Student: The target is an EVE domain-containing protein: MAYWLMKSEPEAYSWEQLVKDGSTEWDGVRNNAARLHLKAMVPGDQALFYHSGDARAVVGIMEISRGPQADGADGQWVSVQVKPVAPLAKPVTLKEMKAEPRLAEMQMIRQSRLSVSPVTDAEWAVLTGLAKG

The starting nanobody, numbered sequentially along its chain, is: QVQLQESGGGLVQPGGSLRLSCAASGFTLSNYINYWVRQAPEKGLEWVSTIRYSDSDKYYKDSVKGRFTVSRDNAKNTLYLQMNSLKPEDAAQYYCAALGIYSDPPTEYRGQGTQVTVSS

In silico complex, binder last:
Amino acid sequence: MAYWLMKSEPEAYSWEQLVKDGSTEWDGVRNNAARLHLKAMVPGDQALFYHSGDARAVVGIMEISRGPQADGADGQWVSVQVKPVAPLAKPVTLKEMKAEPRLAEMQMIRQSRLSVSPVTDAEWAVLTGLAKG
Amino acid sequence: QVQLQESGGGLVQPGGSLRLSCAASGFTLSNYINYWVRQAPEKGLEWVSTIRYSDSDKYYKDSVKGRFTVSRDNAKNTLYLQMNSLKPEDAAQYYCAALGIYSDPPTEYRGQGTQVTVSS
């Protein structure tokens, strides 16, 4: 099992909307690094749902329910299917993440433009621990 | 210098078997996530199977579970896909790939593909 972080603007598609829908296609990713991260996903992987824009917080945990598939006509881009697992007990803000030394090398923090990035086992444990308290 | 070369495709009858090979040169396969994708005519790329850094860390698309087995021979630096009980819907161009997701930028190497045809 691998862990990921995936960004969505809440006005475009929120965690709450994902919960209502029960699943969604995580499509429209058009950045090359993010595309390669999607290609590395398998069903059963888990991901942090991050609200971007002004919200700037991780709010939920989702699961990859279907692996990479072509997105669009040109065959270059891919999407995955996700479903919600659980909301975080407490959102974890970007400010809290940046203040945490154990997350300093987290790819999302080092490369803030990436909408899809890997999360190590250690980073996942730290971040989900912050969500409890 | 970096290459992935697929082989082992061909024509088989429904219910038959093929073993695809993907030989890597210029890099070590087990340092990367390795996967197989396929593309049927007029369809998009479809993920088939992944093997991660550990040789036991294997994943399959639901429709191929129990029929296909991904494996890696680290001494030969070669990725395999054993395909059993082949069906017409398995016919496609099969590509192997290796992903480095912890490099900056992340890296993908992909082969040219090998054709699998299933016909009665």

Tutor: All structures and binding effects here are model predictions, so experiments might show something different.

Student: Does Y35H+Y102S+P106T do anything to binding at all?

Tutor: Yes, it greatly weakens predicted binding. In the starting binder, Tyr102 rests on target Pro118, Pro106 lies against target Ala33 and Leu36, and Tyr35 grazes target Lys39. The mutant has no reliable placement, so the blame cannot be divided.

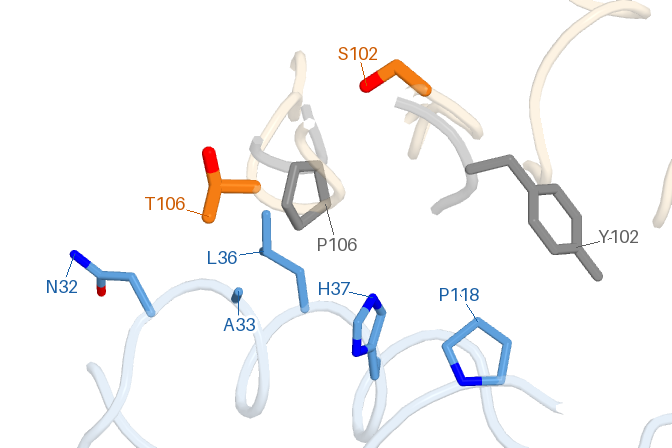
P106T and Y102S overlaid on the starting pose near target Ala33, Leu36 and Pro118, with old side chains gray, new ones orange and target residues blue. Only one of the repeated predictions is pictured each time, with dashes for its possible hydrogen bonds; the discussion ignores those that don't recur across predictions.

Student: If we introduce Y35R+R52L, should we expect improvement?

Tutor: No, expect a steep decline. Binder Arg52 forms a salt bridge with target Asp45, hydrogen-bonds to the Ala40 backbone and leans on Val42. Leucine's side chain can make neither polar link, a plausible cost, but the pose is uncertain and position 35 changes too.

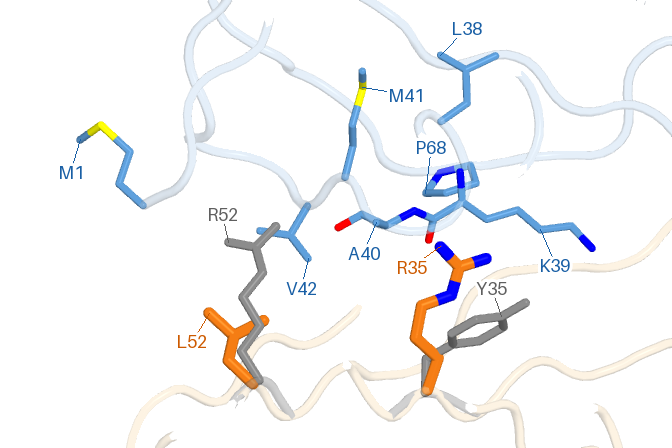
R52L and Y35R overlaid on the starting pose near target Lys39, Ala40 and Val42.

Student: Does I101V impair binding?

Tutor: Yes, modelled binding is impaired. Binder Ile101 touches target Trp4 and His37. Valine keeps His37, with a backbone hydrogen bond to it, but loses Trp4, suggesting that isoleucine's extra carbon provides useful reach.

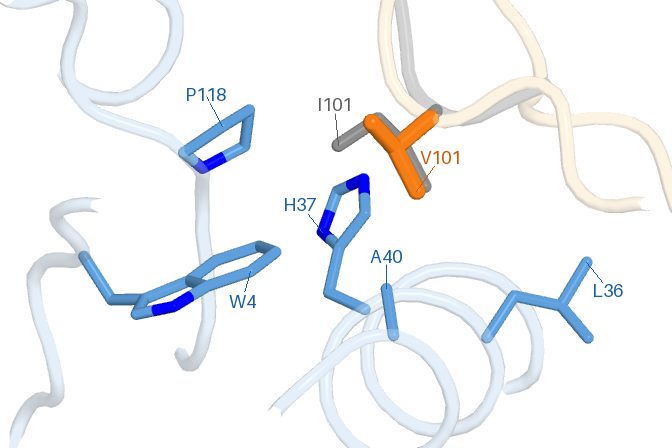
I101V beside target Trp4 and His37.

Student: Is L99I+G100S a stronger binder than the starting design?

Tutor: Yes, it is predicted to be stronger, and becomes the template for further substitutions. Binder Leu99 contacts target Leu36, Lys39 and Ala40, whereas Ile99 keeps only Leu36. Position 100 has no lasting contact either way. However, binder Ile101 gains contact with target Pro118 and a backbone hydrogen bond to Gln107, so the pair may settle the CDR3 loop more favorably.

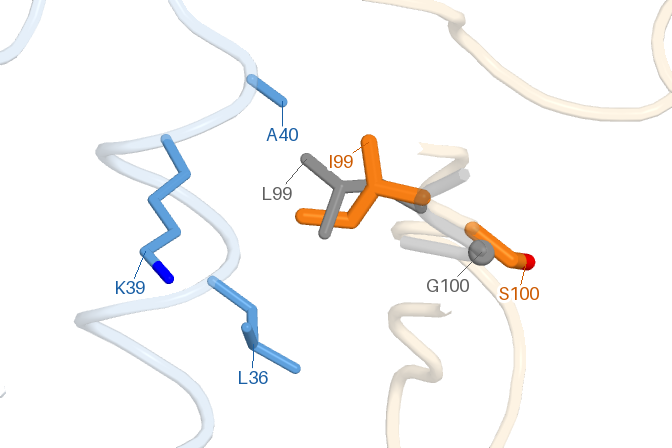
L99I and G100S beside target Leu36, Lys39 and Ala40.

Student: Does P106N affect binding at all?

Tutor: Yes, it weakens computed binding. Proline nestles against the target helix at Ala33 and Leu36, which asparagine only skims. Binder Ile101 loses its backbone hydrogen bonds to target His37 and Gln107, although binder Glu108 gains a salt bridge with target Arg35. Proline's rigid, nonpolar ring probably supports both packing and loop shape.

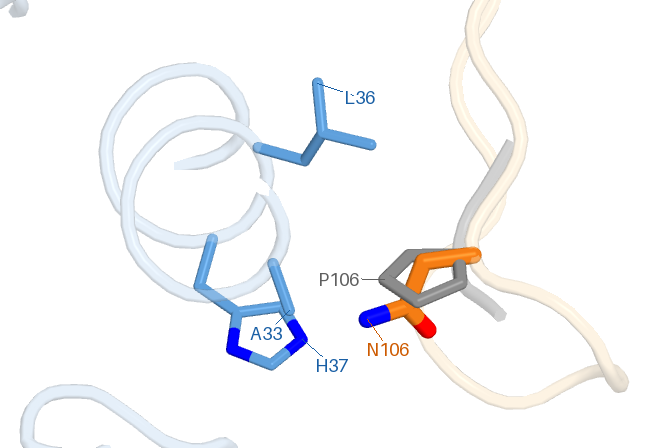
P106N beside target Ala33, Leu36 and His37.

Student: Should we expect I33L+Y102L to improve the binder?

Tutor: No, expect a large decline. Binder Leu33 sits more snugly on target Ala40 than isoleucine does, but Leu102 gives up tyrosine's contact with target Pro118. Binder Ile101 again loses its backbone bonds, hinting at a displaced loop.

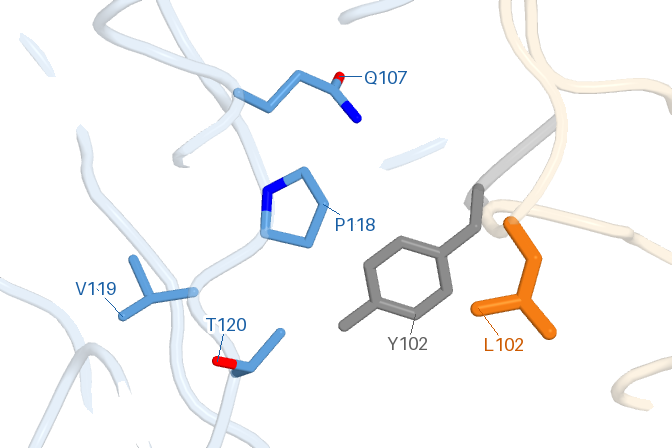
Y102L near target Gln107 and Pro118.

Student: Does T50R+Y102H+E108R impair binding?

Tutor: Yes, predicted binding is severely impaired. In the template, Thr50 meets target Val42, Tyr102 meets target Pro118, and Glu108 pairs with target Lys39. Arginine might crowd position 50 and repel that lysine from position 108, but there is no trustworthy pose to confirm either.

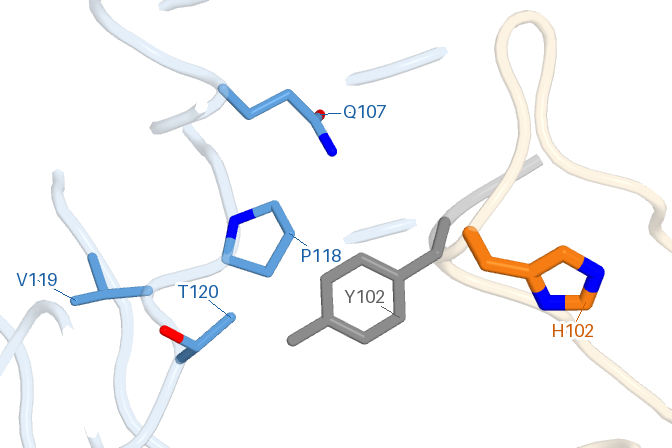
Y102H overlaid on the template pose near target Gln107 and Pro118.

Student: Is the D57L mutant stronger than the template?

Tutor: No, it is predicted to be much weaker. Binder Asp57, in CDR2, only brushes target Met1, and leucine makes no persistent contact. The contacts do not explain so large a loss.

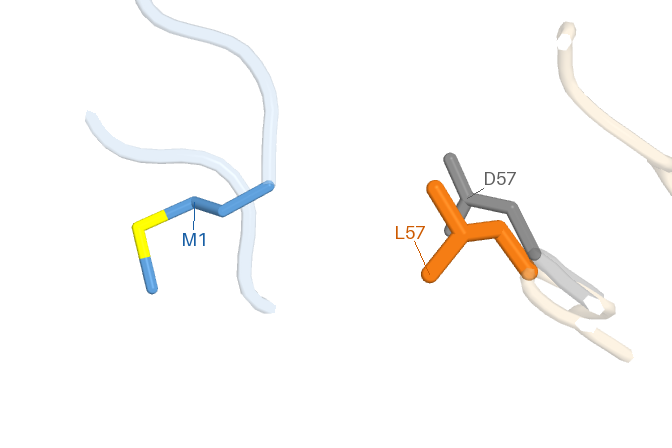
D57L near target Met1.

Student: Does R52I+E108F do anything to binding?

Tutor: Yes, it sharply weakens modelled binding, leaving no dependable pose. Nonpolar side chains replace the binder's salt-bridge partners for target Asp45 and Lys39. Those charge pairs likely help position the nanobody, though their separate contributions are unresolved.

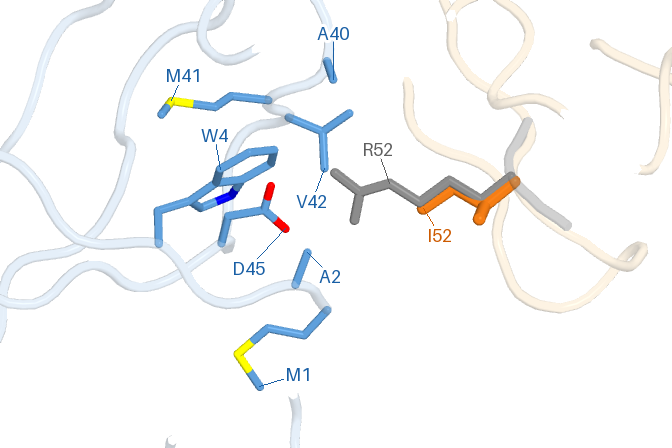
R52I overlaid on the template pose near target Ala40, Val42 and Asp45.

Student: With Y35W+R52Q+Y59E, should we expect a better binder?

Tutor: No, expect a major decline. Binder Tyr59 ordinarily hydrogen-bonds to the target's Met1 backbone and joins Arg52 against Val42. Glutamate lacks that ring, glutamine lacks the charge for target Asp45, and tryptophan adds bulk near target Lys39. Any could matter, as the mutant cannot be placed with confidence.

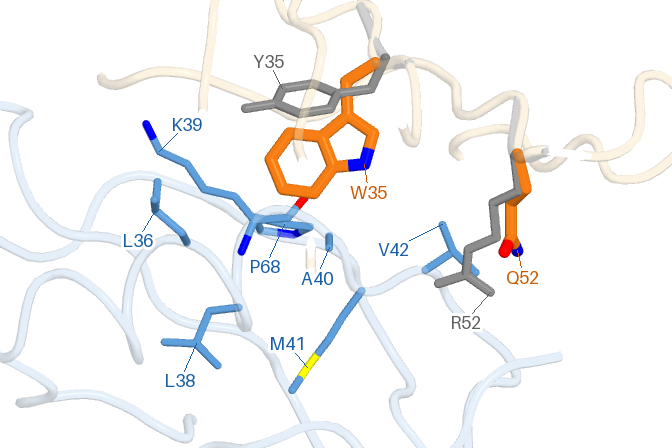
R52Q and Y35W overlaid on the template pose near target Lys39, Ala40 and Val42.

Student: Does T50W impair binding?

Tutor: Yes, computed binding suffers badly. Tryptophan keeps threonine's contact with target Val42 and adds Pro68. But binder Leu45 loses its backbone hydrogen bond to target Ala70, and binder Trp47 trades target Pro43 for Lys39 and Val78. The bulky ring seems to unseat the framework despite creating new contacts.

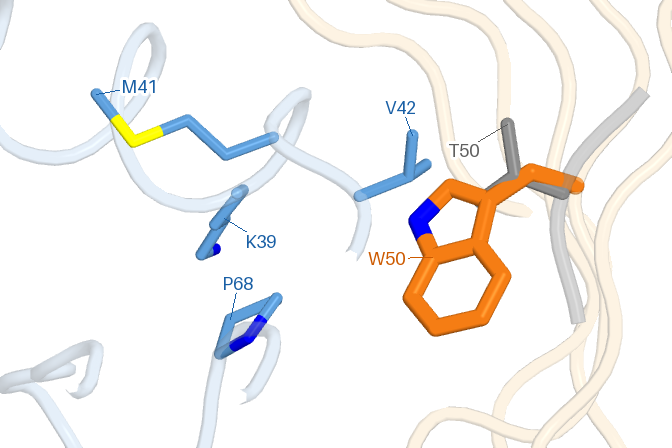
T50W beside target Val42 and Pro68.

Student: Is R52K+I99L+T107K stronger than the template?

Tutor: No, it is modelled as far weaker. Binder Lys52 still touches target Val42 but misses Asp45 and the Ala40 backbone, suggesting that positive charge alone cannot replace arginine's branched hydrogen-bonding group. Meanwhile, binder Leu99 regains target Lys39 and Ala40, position 107 stays peripheral, and binder Ile101 loses its backbone bonds, so Lys52 may not be solely responsible.

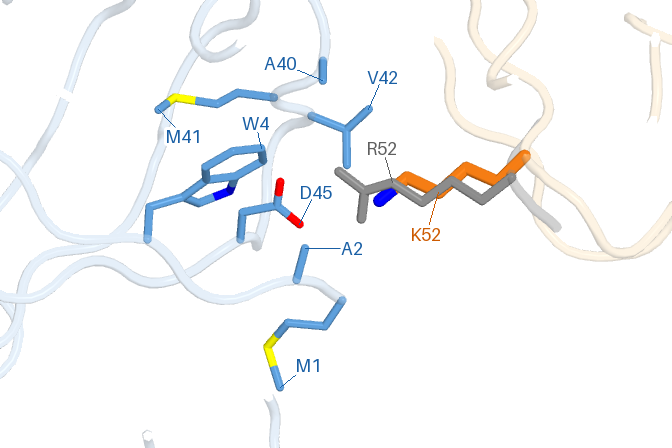
R52K beside target Ala40, Val42 and Asp45.

Student: Does R52K+I99L+I101L change binding at all?

Tutor: Yes, predicted binding falls drastically, and no convincing pose emerges. Besides repeating the substitutions at 52 and 99, it reshapes binder Ile101, which fits against target Trp4, His37 and Pro118. Leucine's own effect there cannot be separated.

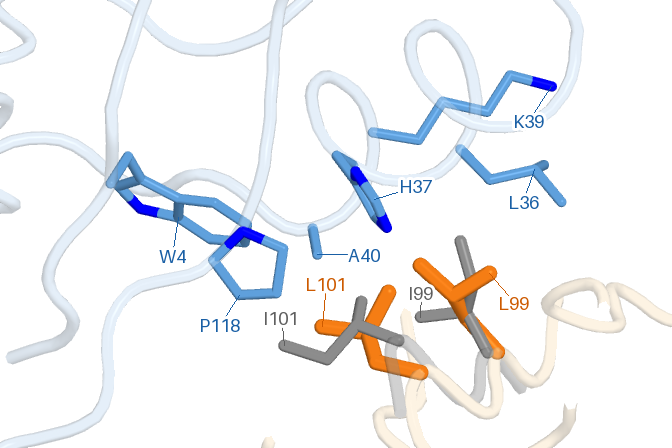
I101L and I99L near target Trp4, Leu36 and His37.

Student: If we introduce Y102L alone, should the binder improve?

Tutor: No, expect a decline. Leucine loses tyrosine's contact with target Pro118, and neighboring binder Ile101 loses Pro118 too, along with its backbone bonds to target His37 and Gln107. Leucine apparently disturbs the loop. The drop is milder than with I33L+Y102L, suggesting that I33L adds harm there.

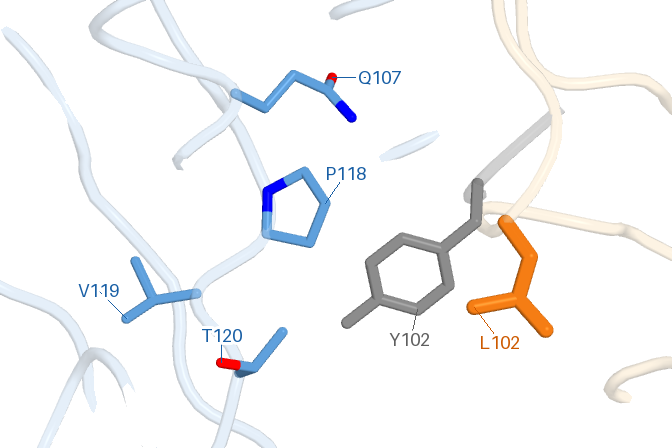
Y102L near target Gln107, Pro118 and Thr120.

Student: Does Y59V+P106M impair binding?

Tutor: Yes, heavily, according to the prediction. The template's Tyr59 contacts target Met1 and Val42, while its Pro106 contacts Ala33 and Leu36. Valine is shorter than tyrosine and methionine more flexible than proline, so both patches may suffer, but the mutant's placement is unresolved.

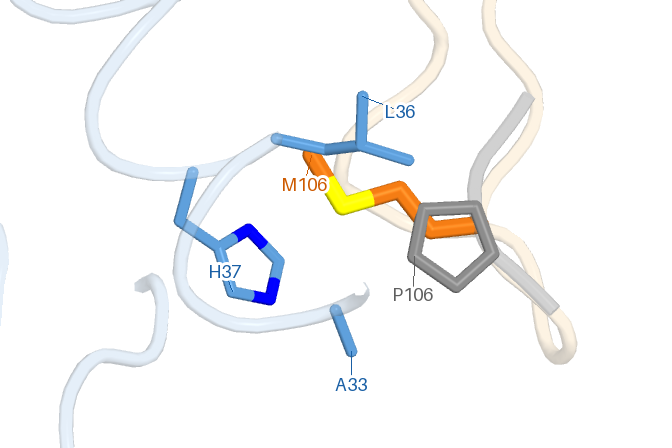
P106M near target Ala33, Leu36 and His37.

Student: Is I101S+P106E a stronger binder than the template?

Tutor: No, it is expected to be far weaker. Polar side chains replace the nonpolar ones facing target Trp4, His37, Ala33 and Leu36. Lost hydrophobic packing is a reasonable guess, with no firm pose to check it against.

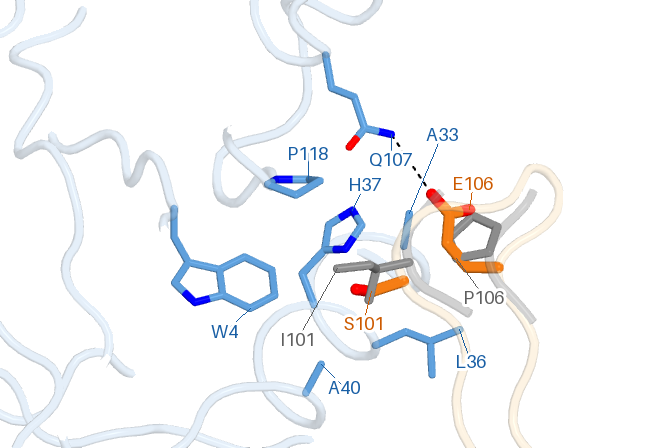
I101S and P106E near target Trp4, Ala33, Leu36 and His37.

Student: Does D104Q do anything to binding?

Tutor: Yes, it strengthens predicted binding, and this mutant becomes the template. Binder Asp104 scarcely reaches target Gln111 in the previous template, whereas glutamine hydrogen-bonds to it. The longer side chain probably spans the gap more easily.

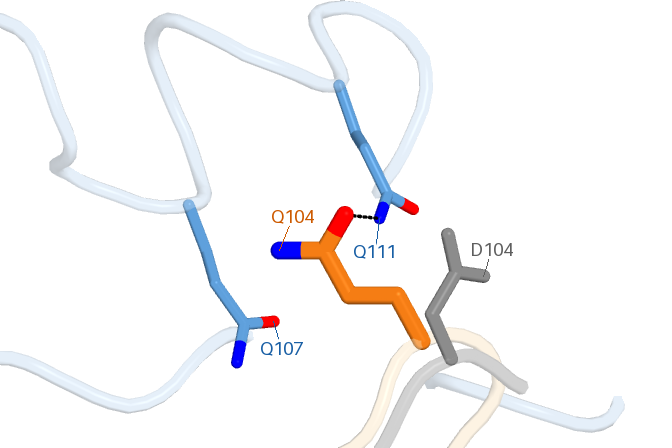
D104Q beside target Gln107 and Gln111.

Student: Should we expect improvement from Y102S+Q104E+T107V?

Tutor: Yes, improvement is expected, and all three substitutions are kept. Binder Glu104 retains the hydrogen bond to target Gln111, rests on target Gln107 and forms a salt bridge with target Arg110. Binder Ser102 lets go of target Pro118, binder Ile101 loses its bond to target Gln107, and binder Val107, like threonine, merely grazes target Leu36. The new charge pair may outweigh the losses, although no mutant isolates it.

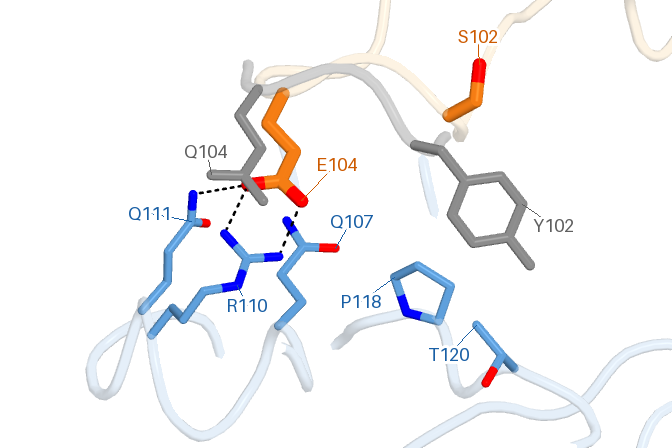
Q104E and Y102S near target Gln107, Arg110, Gln111 and Pro118.

Student: Which design is best overall?

Tutor: The one carrying L99I+G100S+Y102S+D104E+T107V, predicted to bind far better than the start, with a confidently modelled interface: QVQLQESGGGLVQPGGSLRLSCAASGFTLSNYINYWVRQAPEKGLEWVSTIRYSDSDKYYKDSVKGRFTVSRDNAKNTLYLQMNSLKPEDAAQYYCAAISISSEPPVEYRGQGTQVTVSS

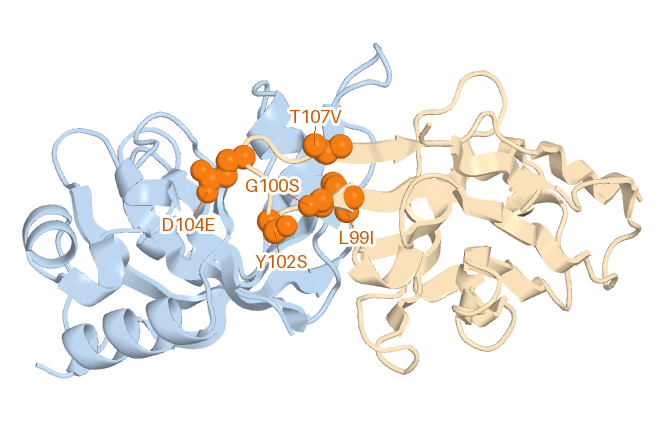
The final complex, with the target pale blue, the binder pale orange and side chains that differ from the start as orange spheres.

Student: What does this target want from a binder?

Tutor: The predictions favor nonpolar packing supported by matched charges. In CDR3, Ile99, Ile101 and Pro106 cover the target helix from Ala33 to Ala40, with Ile101 also reaching target Trp4. Binder Arg52 pairs with target Asp45, binder Glu108 with target Lys39, and a long, acidic side chain at 104 with target Arg110. A compact Thr50 and aromatic Tyr59 on the binder meet target Val42, while framework Leu45 and Trp47 bond backbone to backbone with target Ala70 and Pro68.

They disfavor bulk at binder position 50, shortening Ile101, replacing Pro106, and leucine at 57 or 102, although serine at 102 is tolerated in the final combination. Every mutant lacking Arg52 also fares much worse, even with lysine, though always alongside other substitutions.